Fitting a nanobody to a bacterial leucine-rich repeat protein

The site on this target, a bacterial leucine-rich repeat domain-containing protein, poses a mixed chemical problem. Leucines, which favor burial away from water, lie among charged and polar residues that need hydrogen-bonding partners once covered. Much of the site is loop, flanked by helix and strand.

Target sequence: MPNIDELIRDRLSKDGQVLNLKAQFLREVGAIELVQKESLKEVRALDLSQNGIGDEGVKALAQSTVLVNLRNLNLASNSITDIGAKYLATSKHLTKLRSLQLVVNDISEQGEKMLRNSTDLLSLTSLKFRV

Starting nanobody (VHH): EVQLVESGGGLVKPGGSLRLSCAASGRLDNILFMAWFRQAPGKEREFVSAIFSDGIIKYADSVKGRFTISRDNAKNSLYLQMNSLRAEDTAVYYCAAKRYGVVGGPIPGLVYWGQGTLVTVSS

The two are predicted to dock like this:
């Protein structure tokens, strides 16, 4: 399992706003730990693609009270299903999210509709399910 | 640009009814939904009800069975019939409209807000 504090130290931008954790083998447990780290409170762009975080990792991310400034989120290739899509679509905390990438996941048209029709993600203007 | 103007707020006793109106004007193409939100003193703004361009209607659980959303396309107006009002329904009610965002495009989707209309439910 990766050391989350070490990854943040090595990969968080100097202004604290950009964090690229693509393909770092986080899994669900790593994602749950990550989203509790207060050092991420200023993050605006987060790449979590290819981490196997699943629906439970997405739940923790959607419920995080730390990531309240997030504007761009890449969740490509994370084995996310309609269950994870629902967690995202009903998040009360991702209110500034502008862009959400979900390519190469297991989300059906029903899950896509939940996200498109979200009345909670009011800043969301870019939503990708396919390349 | 979309402009939204609410009206119909006021003081009402518990158990009473009010009908809110929202007149929409400006560029009304590509609207994903029109909706009512409310904000009670000291609380976060919360969802009340929406009507989507495909006709689907959503209600917050707290208002189901008491509130009815409707739209008059000829008048470009959105309505909220509020029955069986309770003290916890006291809030400023906002009309909102969301235009479609373009996936991957340069033009962001936008939510437009009215100025709000105050509803007070008190003895």
């Amino acid at each position: 399992m990766p050391n989350i504090d070490e990854l943040i130290r090595d990969r968080l931008s100097k202004d604290g706003q950009v964090l690229n954790l693509k393909a770092q083998f986080l899994r669900e447990v790593g994602a749950i730990e990550l989203v509790q780290k207060e050092s991420l409170k200023e993050v605006r762009a987060l790449d979590l693609s290819q981490n196997g975080i699943g629906d439970e990792g997405v739940k923790a991310l959607a419920q995080s009270t730390v990531l309240v400034n997030l504007r761009n989120l890449n969740l490509a290739s994370n084995s996310i299903t309609d269950i994870g899509a629902k967690y995202l679509a009903t998040s009360k905390h991702l209110t500034k999210l502008r862009s959400l990438q979900l390519v190469v996941n297991d989300i059906s048209e029903q899950g896509e509709k939940m996200l498109r029709n979200s009345t909670d993600l009011l800043s969301l203007t870019s939503l990708k399910f396919r390349v | 640009e979309v402009q939204l103007v609410e009206s119909g707020g006021g003081l009402v006793k518990p158990g009473g009814s009010l009908r809110l109106s929202c007149a929409a004007s400006g560029r009304l193409d590509n609207i994903l939904f029109m909706a009512w939100f409310r904000q009670a003193p000291g609380k976060e703004r919360e969802f009340v009800s929406a009507i989507f361009s495909d006709g689907i209607i959503k209600y917050a659980d707290s208002v189901k069975g008491r509130f009815t959303i409707s739209r008059d396309n000829a008048k470009n107006s959105l309505y909220l019939q509020m029955n069986s009002l309770r003290a916890e329904d006291t809030a400023v009610y906002y009309c909102a409209a969301k235009r479609y965002g373009v996936v991957g495009g340069p033009i962001p989707g936008l939510v437009y807000w009215g100025q709000g209309t105050l509803v007070t439910v008190s003895s």

Numbering runs sequentially along each chain and follows no antibody scheme. All structures and outcomes here are computed predictions, not assay results. Each design is made from, and compared with, the best so far, called the parent sequence. The starting nanobody has no reliably predicted position on the target.

Q: Is predicted binding worse or better with K98L+V103H, in the binder's CDR3 loop?

A: Worse. Leucine removes a positive charge, and histidine puts a polar ring in place of valine. Neither version docks convincingly, so contacts cannot explain the decline.

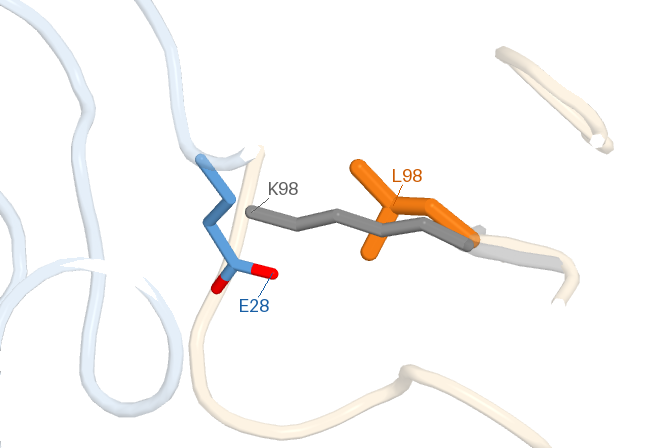
K98L near target Glu28, with the parent overlaid on the new pose; close-ups show old side chains in gray, new ones in orange and target residues in blue. Dashes in these pictures mark polar contacts in a single prediction; the text follows the consensus of the predictions, so the two can differ.

Q: Does F52T+V103L weaken or strengthen the binder's modelled grip?

A: Neither; the predicted grip is essentially unchanged. In CDR2, the smaller Thr52 rests against target Asn117, while Leu103 in CDR3 finds no lasting partner. The parent sequence stays as it is.

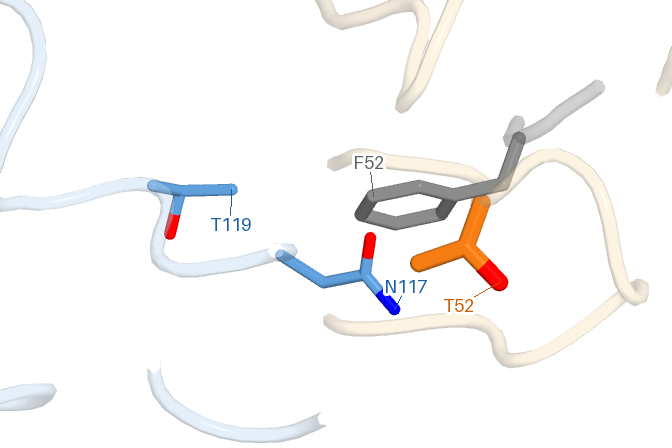
F52T with target Asn117 and Thr119.

Q: D54Y+K98I: keep or toss?

A: Toss; predicted binding worsens. An acid in CDR2 and a base in CDR3 give way to uncharged, more hydrophobic residues, and no dependable binding mode emerges.

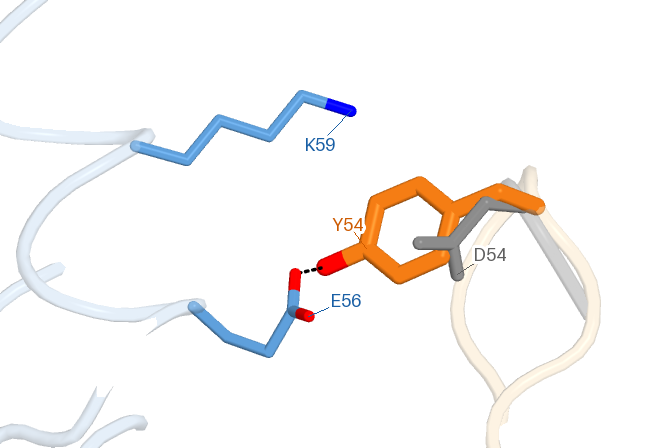
D54Y near target Glu56 and Lys59, with the parent overlaid on the new pose.

Q: Is the D54Q+K58G design expected to bind more tightly than the parent sequence?

A: No, the prediction is less tightly. Both substitutions remove charges from CDR2, and glycine also frees the backbone. Placement remains too uncertain to identify any lost contact.

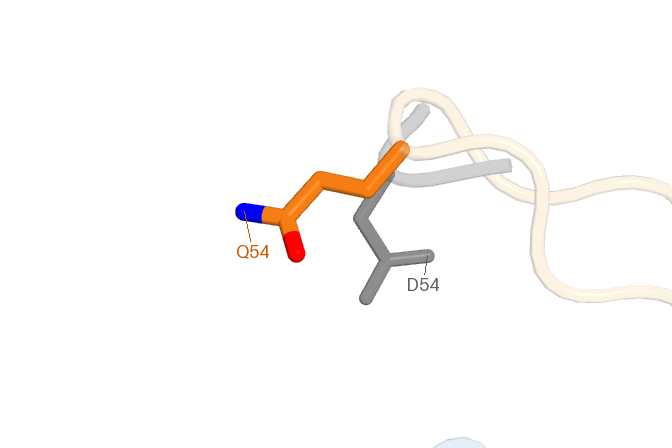
D54Q, with the parent overlaid on the new pose and no target residue near enough to draw.

Q: Does F52S+G104A help, hurt or make no difference?

A: It hurts predicted binding. CDR2 trades an aromatic ring for a small hydroxyl group, and CDR3 loses a flexible glycine. Either could be responsible, and the model offers no trustworthy contacts.

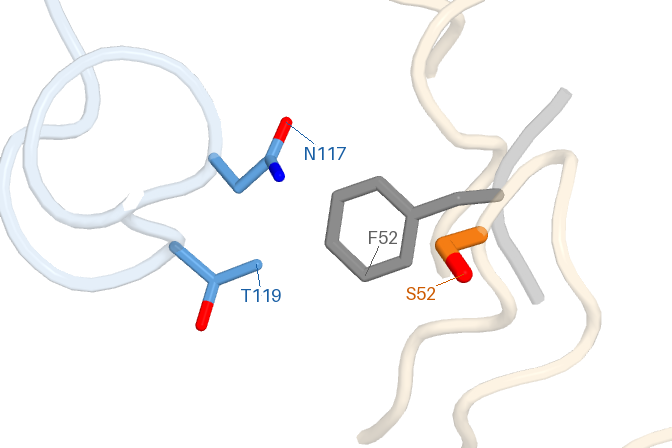
F52S with target Asn117 and Thr119.

Q: Is computed binding worse or better with A50M+G104A?

A: Worse. The same CDR3 alanine now accompanies a longer side chain in CDR2, again without a settled pose. G104A appears in two poorer designs, but is never tested alone.

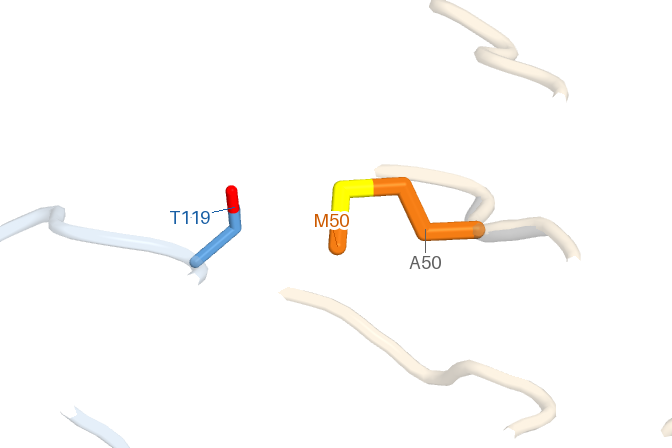
A50M near target Thr119, with the parent overlaid on the new pose.

Q: Does K98V+V102D weaken or strengthen the predicted hold on the target?

A: It weakens it. CDR3 loses a positive charge and gains a negative one, but with the docking unresolved, the cause is unclear.

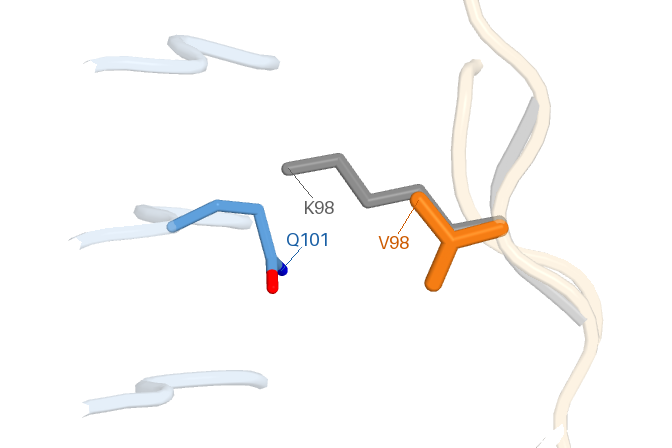
K98V near target Gln101, with the parent overlaid on the new pose.

Q: F33L: keep or toss?

A: Toss; modelled binding worsens. This CDR1 position stays hydrophobic, so the ring's size or flatness may matter, although neither version has a reliable pose to confirm it.

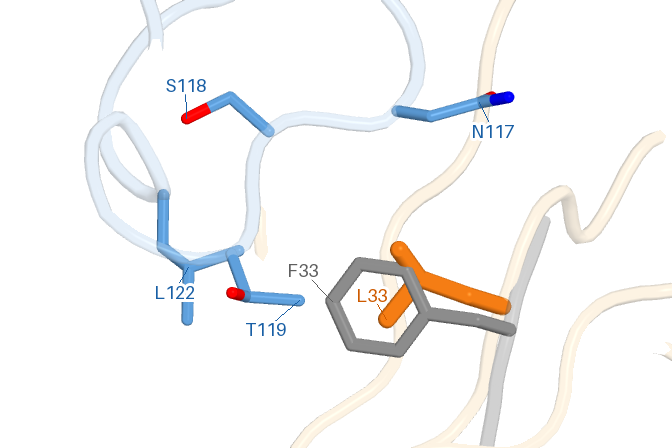
F33L with target Asn117, Ser118, Thr119 and Leu122.

Q: Is V103G+V111R predicted to bind more tightly than the parent sequence?

A: No, less tightly. CDR3 exchanges two compact hydrophobic side chains for a glycine and a long, charged arginine. There is still no credible interface to interpret.

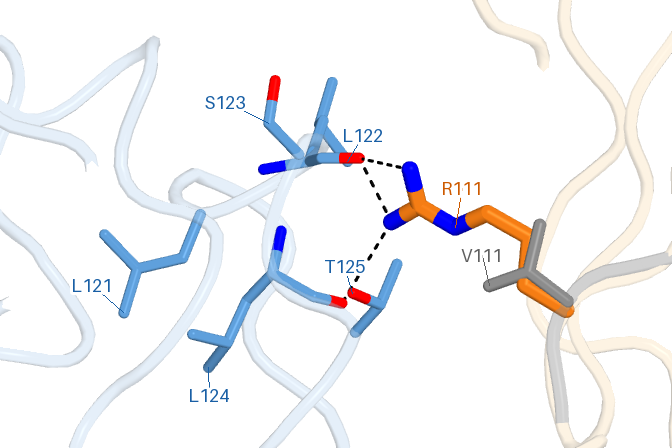
V111R near target Leu121 through Thr125, with the parent overlaid on the new pose.

Q: How does K98F rate: helpful, harmful or neutral?

A: Harmful to predicted binding, with the pose still uncertain. This design isolates CDR3 position 98. Every hydrophobic replacement there has come in a poorer design, suggesting that lysine's charged tip is useful.

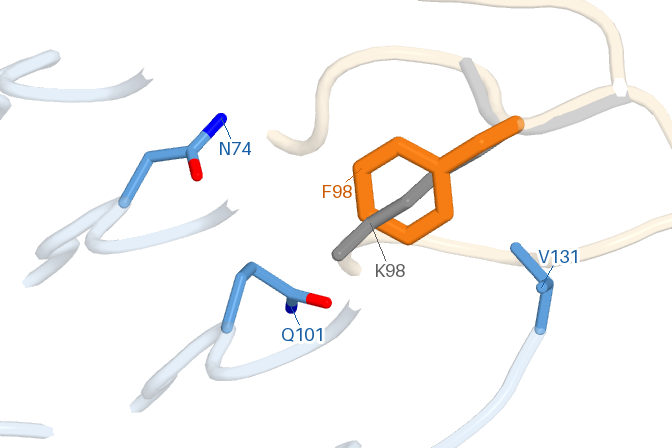
K98F near target Asn74, Gln101 and Val131, with the parent overlaid on the new pose.

Q: Is predicted binding worse or better with F52T+G109L?

A: Far better, and both substitutions enter the parent sequence. The binder now takes a defined position. Its Leu109, in CDR3, nestles against target Leu124, Thr125 and Leu127 and forms a backbone-to-backbone hydrogen bond with Thr125. Binder Thr52 only grazes target Asn117.

Leucine offers the target's leucines a nonpolar surface that glycine lacks, which plausibly explains the gain. F52T brought no benefit alongside V103L, but G109L is not tested alone, so the credit belongs to the pair.

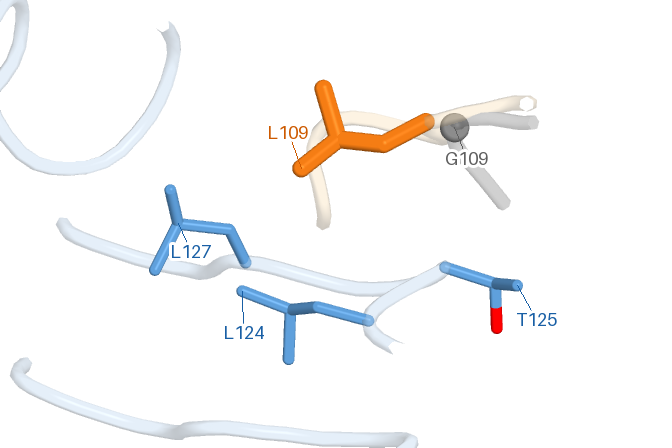
G109L near target Leu124, Thr125 and Leu127, with the earlier binder overlaid on the new pose.

Q: Does K98L weaken or strengthen the modelled grip of this new parent sequence?

A: It weakens it greatly. Binder Lys98 donates hydrogen bonds to the backbone of target Arg116 and Ser118, where a helix gives way to a loop. Carbonyl oxygens at a helix end generally suit a positive amine. Leucine cannot make these bonds, which probably explains why the defined pose disappears.

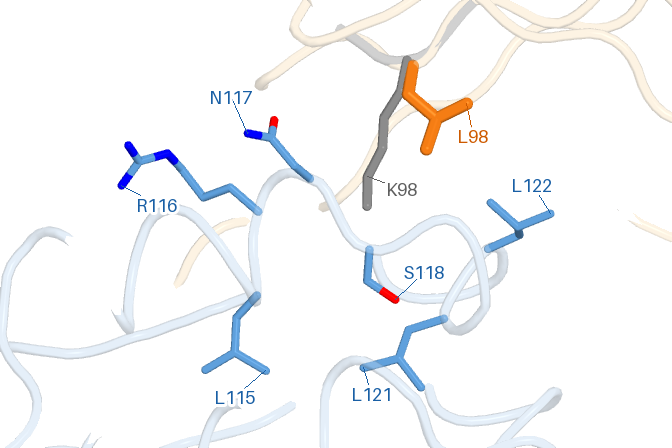
K98L near target Arg116, Ser118 and their neighbors, with the variant overlaid on the parent's pose.

Q: A50P+K58G: keep or toss?

A: Toss; predicted binding worsens sharply. In the parent's CDR2, Ala50 brushes target Thr119, and Lys58 brushes Asn117 and Thr119. Such light contacts hardly explain why reliable docking is lost. Proline restricts a backbone and glycine loosens it, so altered CDR2 shape is one possibility.

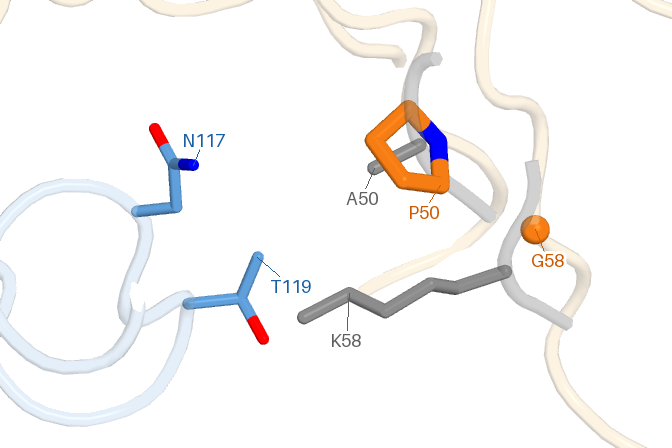
A50P+K58G with target Asn117 and Thr119.

Q: In this background, is F33L expected to bind more tightly than the parent sequence?

A: No, the model has it binding far less tightly. Binder Phe33 lies against target Asn117 and Thr119, whereas the leucine design has no clear placement. A broad, flat ring may cover this stretch better than a branched chain, consistent with the earlier F33L result.

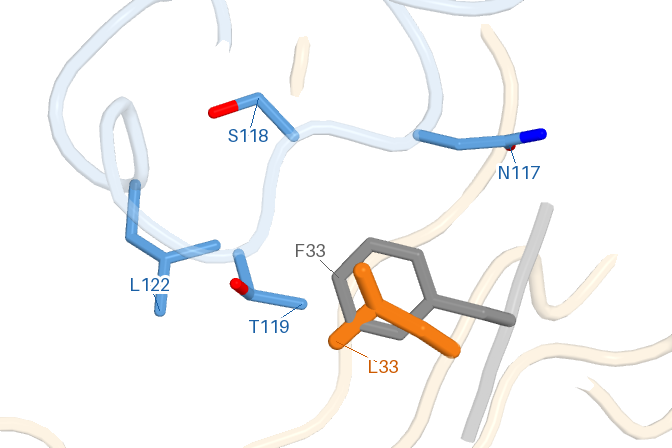
F33L with target Asn117, Ser118, Thr119 and Leu122.

Q: Does L109T help, hurt or make no difference?

A: It hurts predicted binding badly. Binder Leu109 sits against target Leu124, Thr125 and Leu127, and with threonine the pose becomes uncertain. Threonine could in principle keep the backbone hydrogen bond to Thr125, so the larger hydrophobic side chain appears to be what matters.

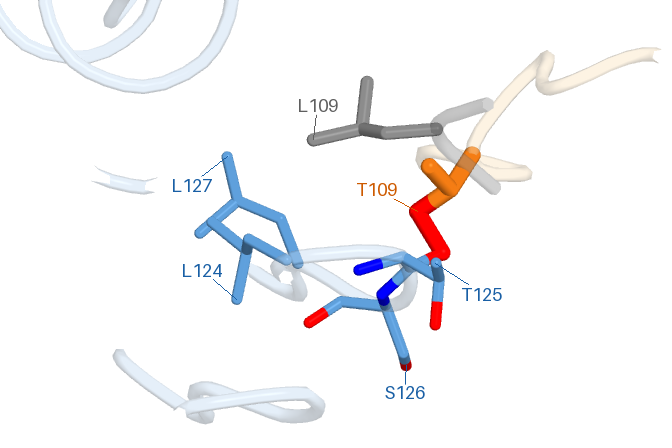
L109T with target Leu124, Thr125, Ser126 and Leu127.

Q: Is computed binding worse or better with P106E+L109P?

A: Far worse. In the parent's CDR3, Pro106 leans on target Ser126 and Lys128, near the patch that binder Leu109 covers. The new design docks nowhere reliably. Proline at 109 lacks both leucine's reach and a backbone NH for hydrogen bonding, though the glutamate may share the blame.

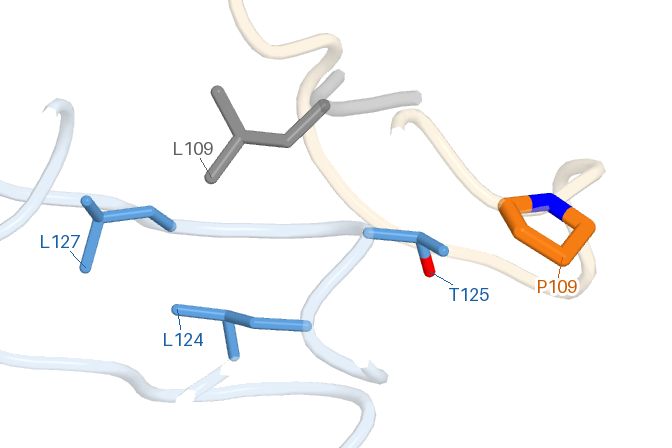
L109P near target Leu124, Thr125 and Leu127, with the variant overlaid on the parent's pose.

Q: Does I107G weaken or strengthen the predicted grip?

A: It strengthens it greatly, and the substitution is carried forward. In CDR3, Ile107 packs against target Phe129 and shares a backbone hydrogen bond with Leu127, while Gly107 merely skims target Thr125. These contacts do not explain the gain. Glycine may let the loop turn with less strain, allowing the rest of the binder to seat better.

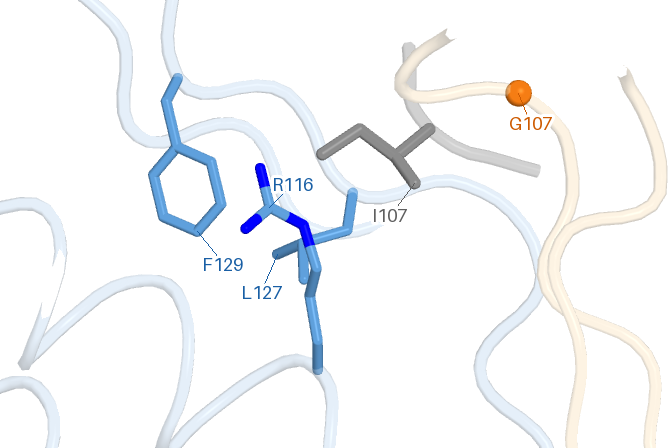
I107G with target Arg116, Leu127 and Phe129.

The best design overall carries F52T+I107G+G109L: EVQLVESGGGLVKPGGSLRLSCAASGRLDNILFMAWFRQAPGKEREFVSAITSDGIIKYADSVKGRFTISRDNAKNSLYLQMNSLRAEDTAVYYCAAKRYGVVGGPGPLLVYWGQGTLVTVSS

Its predicted binding is far better than that of the starting nanobody, and its interface is modelled with moderate confidence.

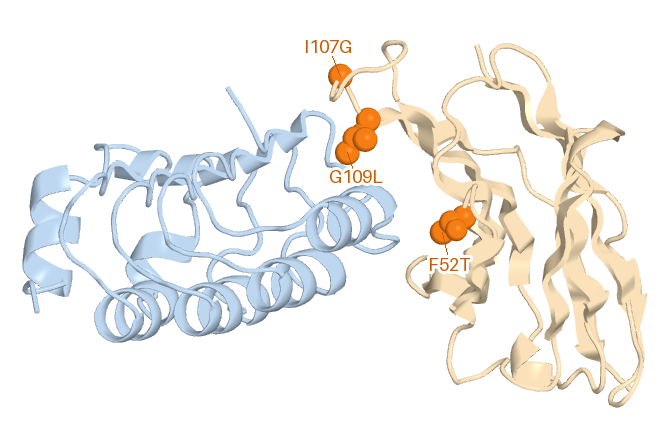
The whole final complex, with the target pale blue, the binder pale orange and side chains that differ from the start as orange spheres.

For this target, the predictions favor a binder with a sizable hydrophobic side chain at 109 against target Leu124 and Leu127, an aromatic ring at 33 over target Asn117 and Thr119, and a lysine at 98 reaching the backbone of target Arg116 and Ser118. They also favor glycine over isoleucine at binder position 107. Single substitutions support each of these preferences, while Thr52 is compatible but has no demonstrated benefit of its own.

Other modelled contacts are not tested individually. Binder Asp54 forms a salt bridge with target Lys113, and binder Lys58 hydrogen-bonds to the backbone of target Asn117. Binder Leu32 and Tyr100 rest on target Arg116. From the framework, Phe37 and Trp113 cover target Leu122, and Phe47 meets target Thr119.

The predictions argue against hydrophobic replacements for binder Lys98, leucine in place of Phe33, and a small polar residue at 109. With less certainty, because the substitutions come in pairs, they also disfavor proline at 50 or 109 and removing the charges at 54 and 58.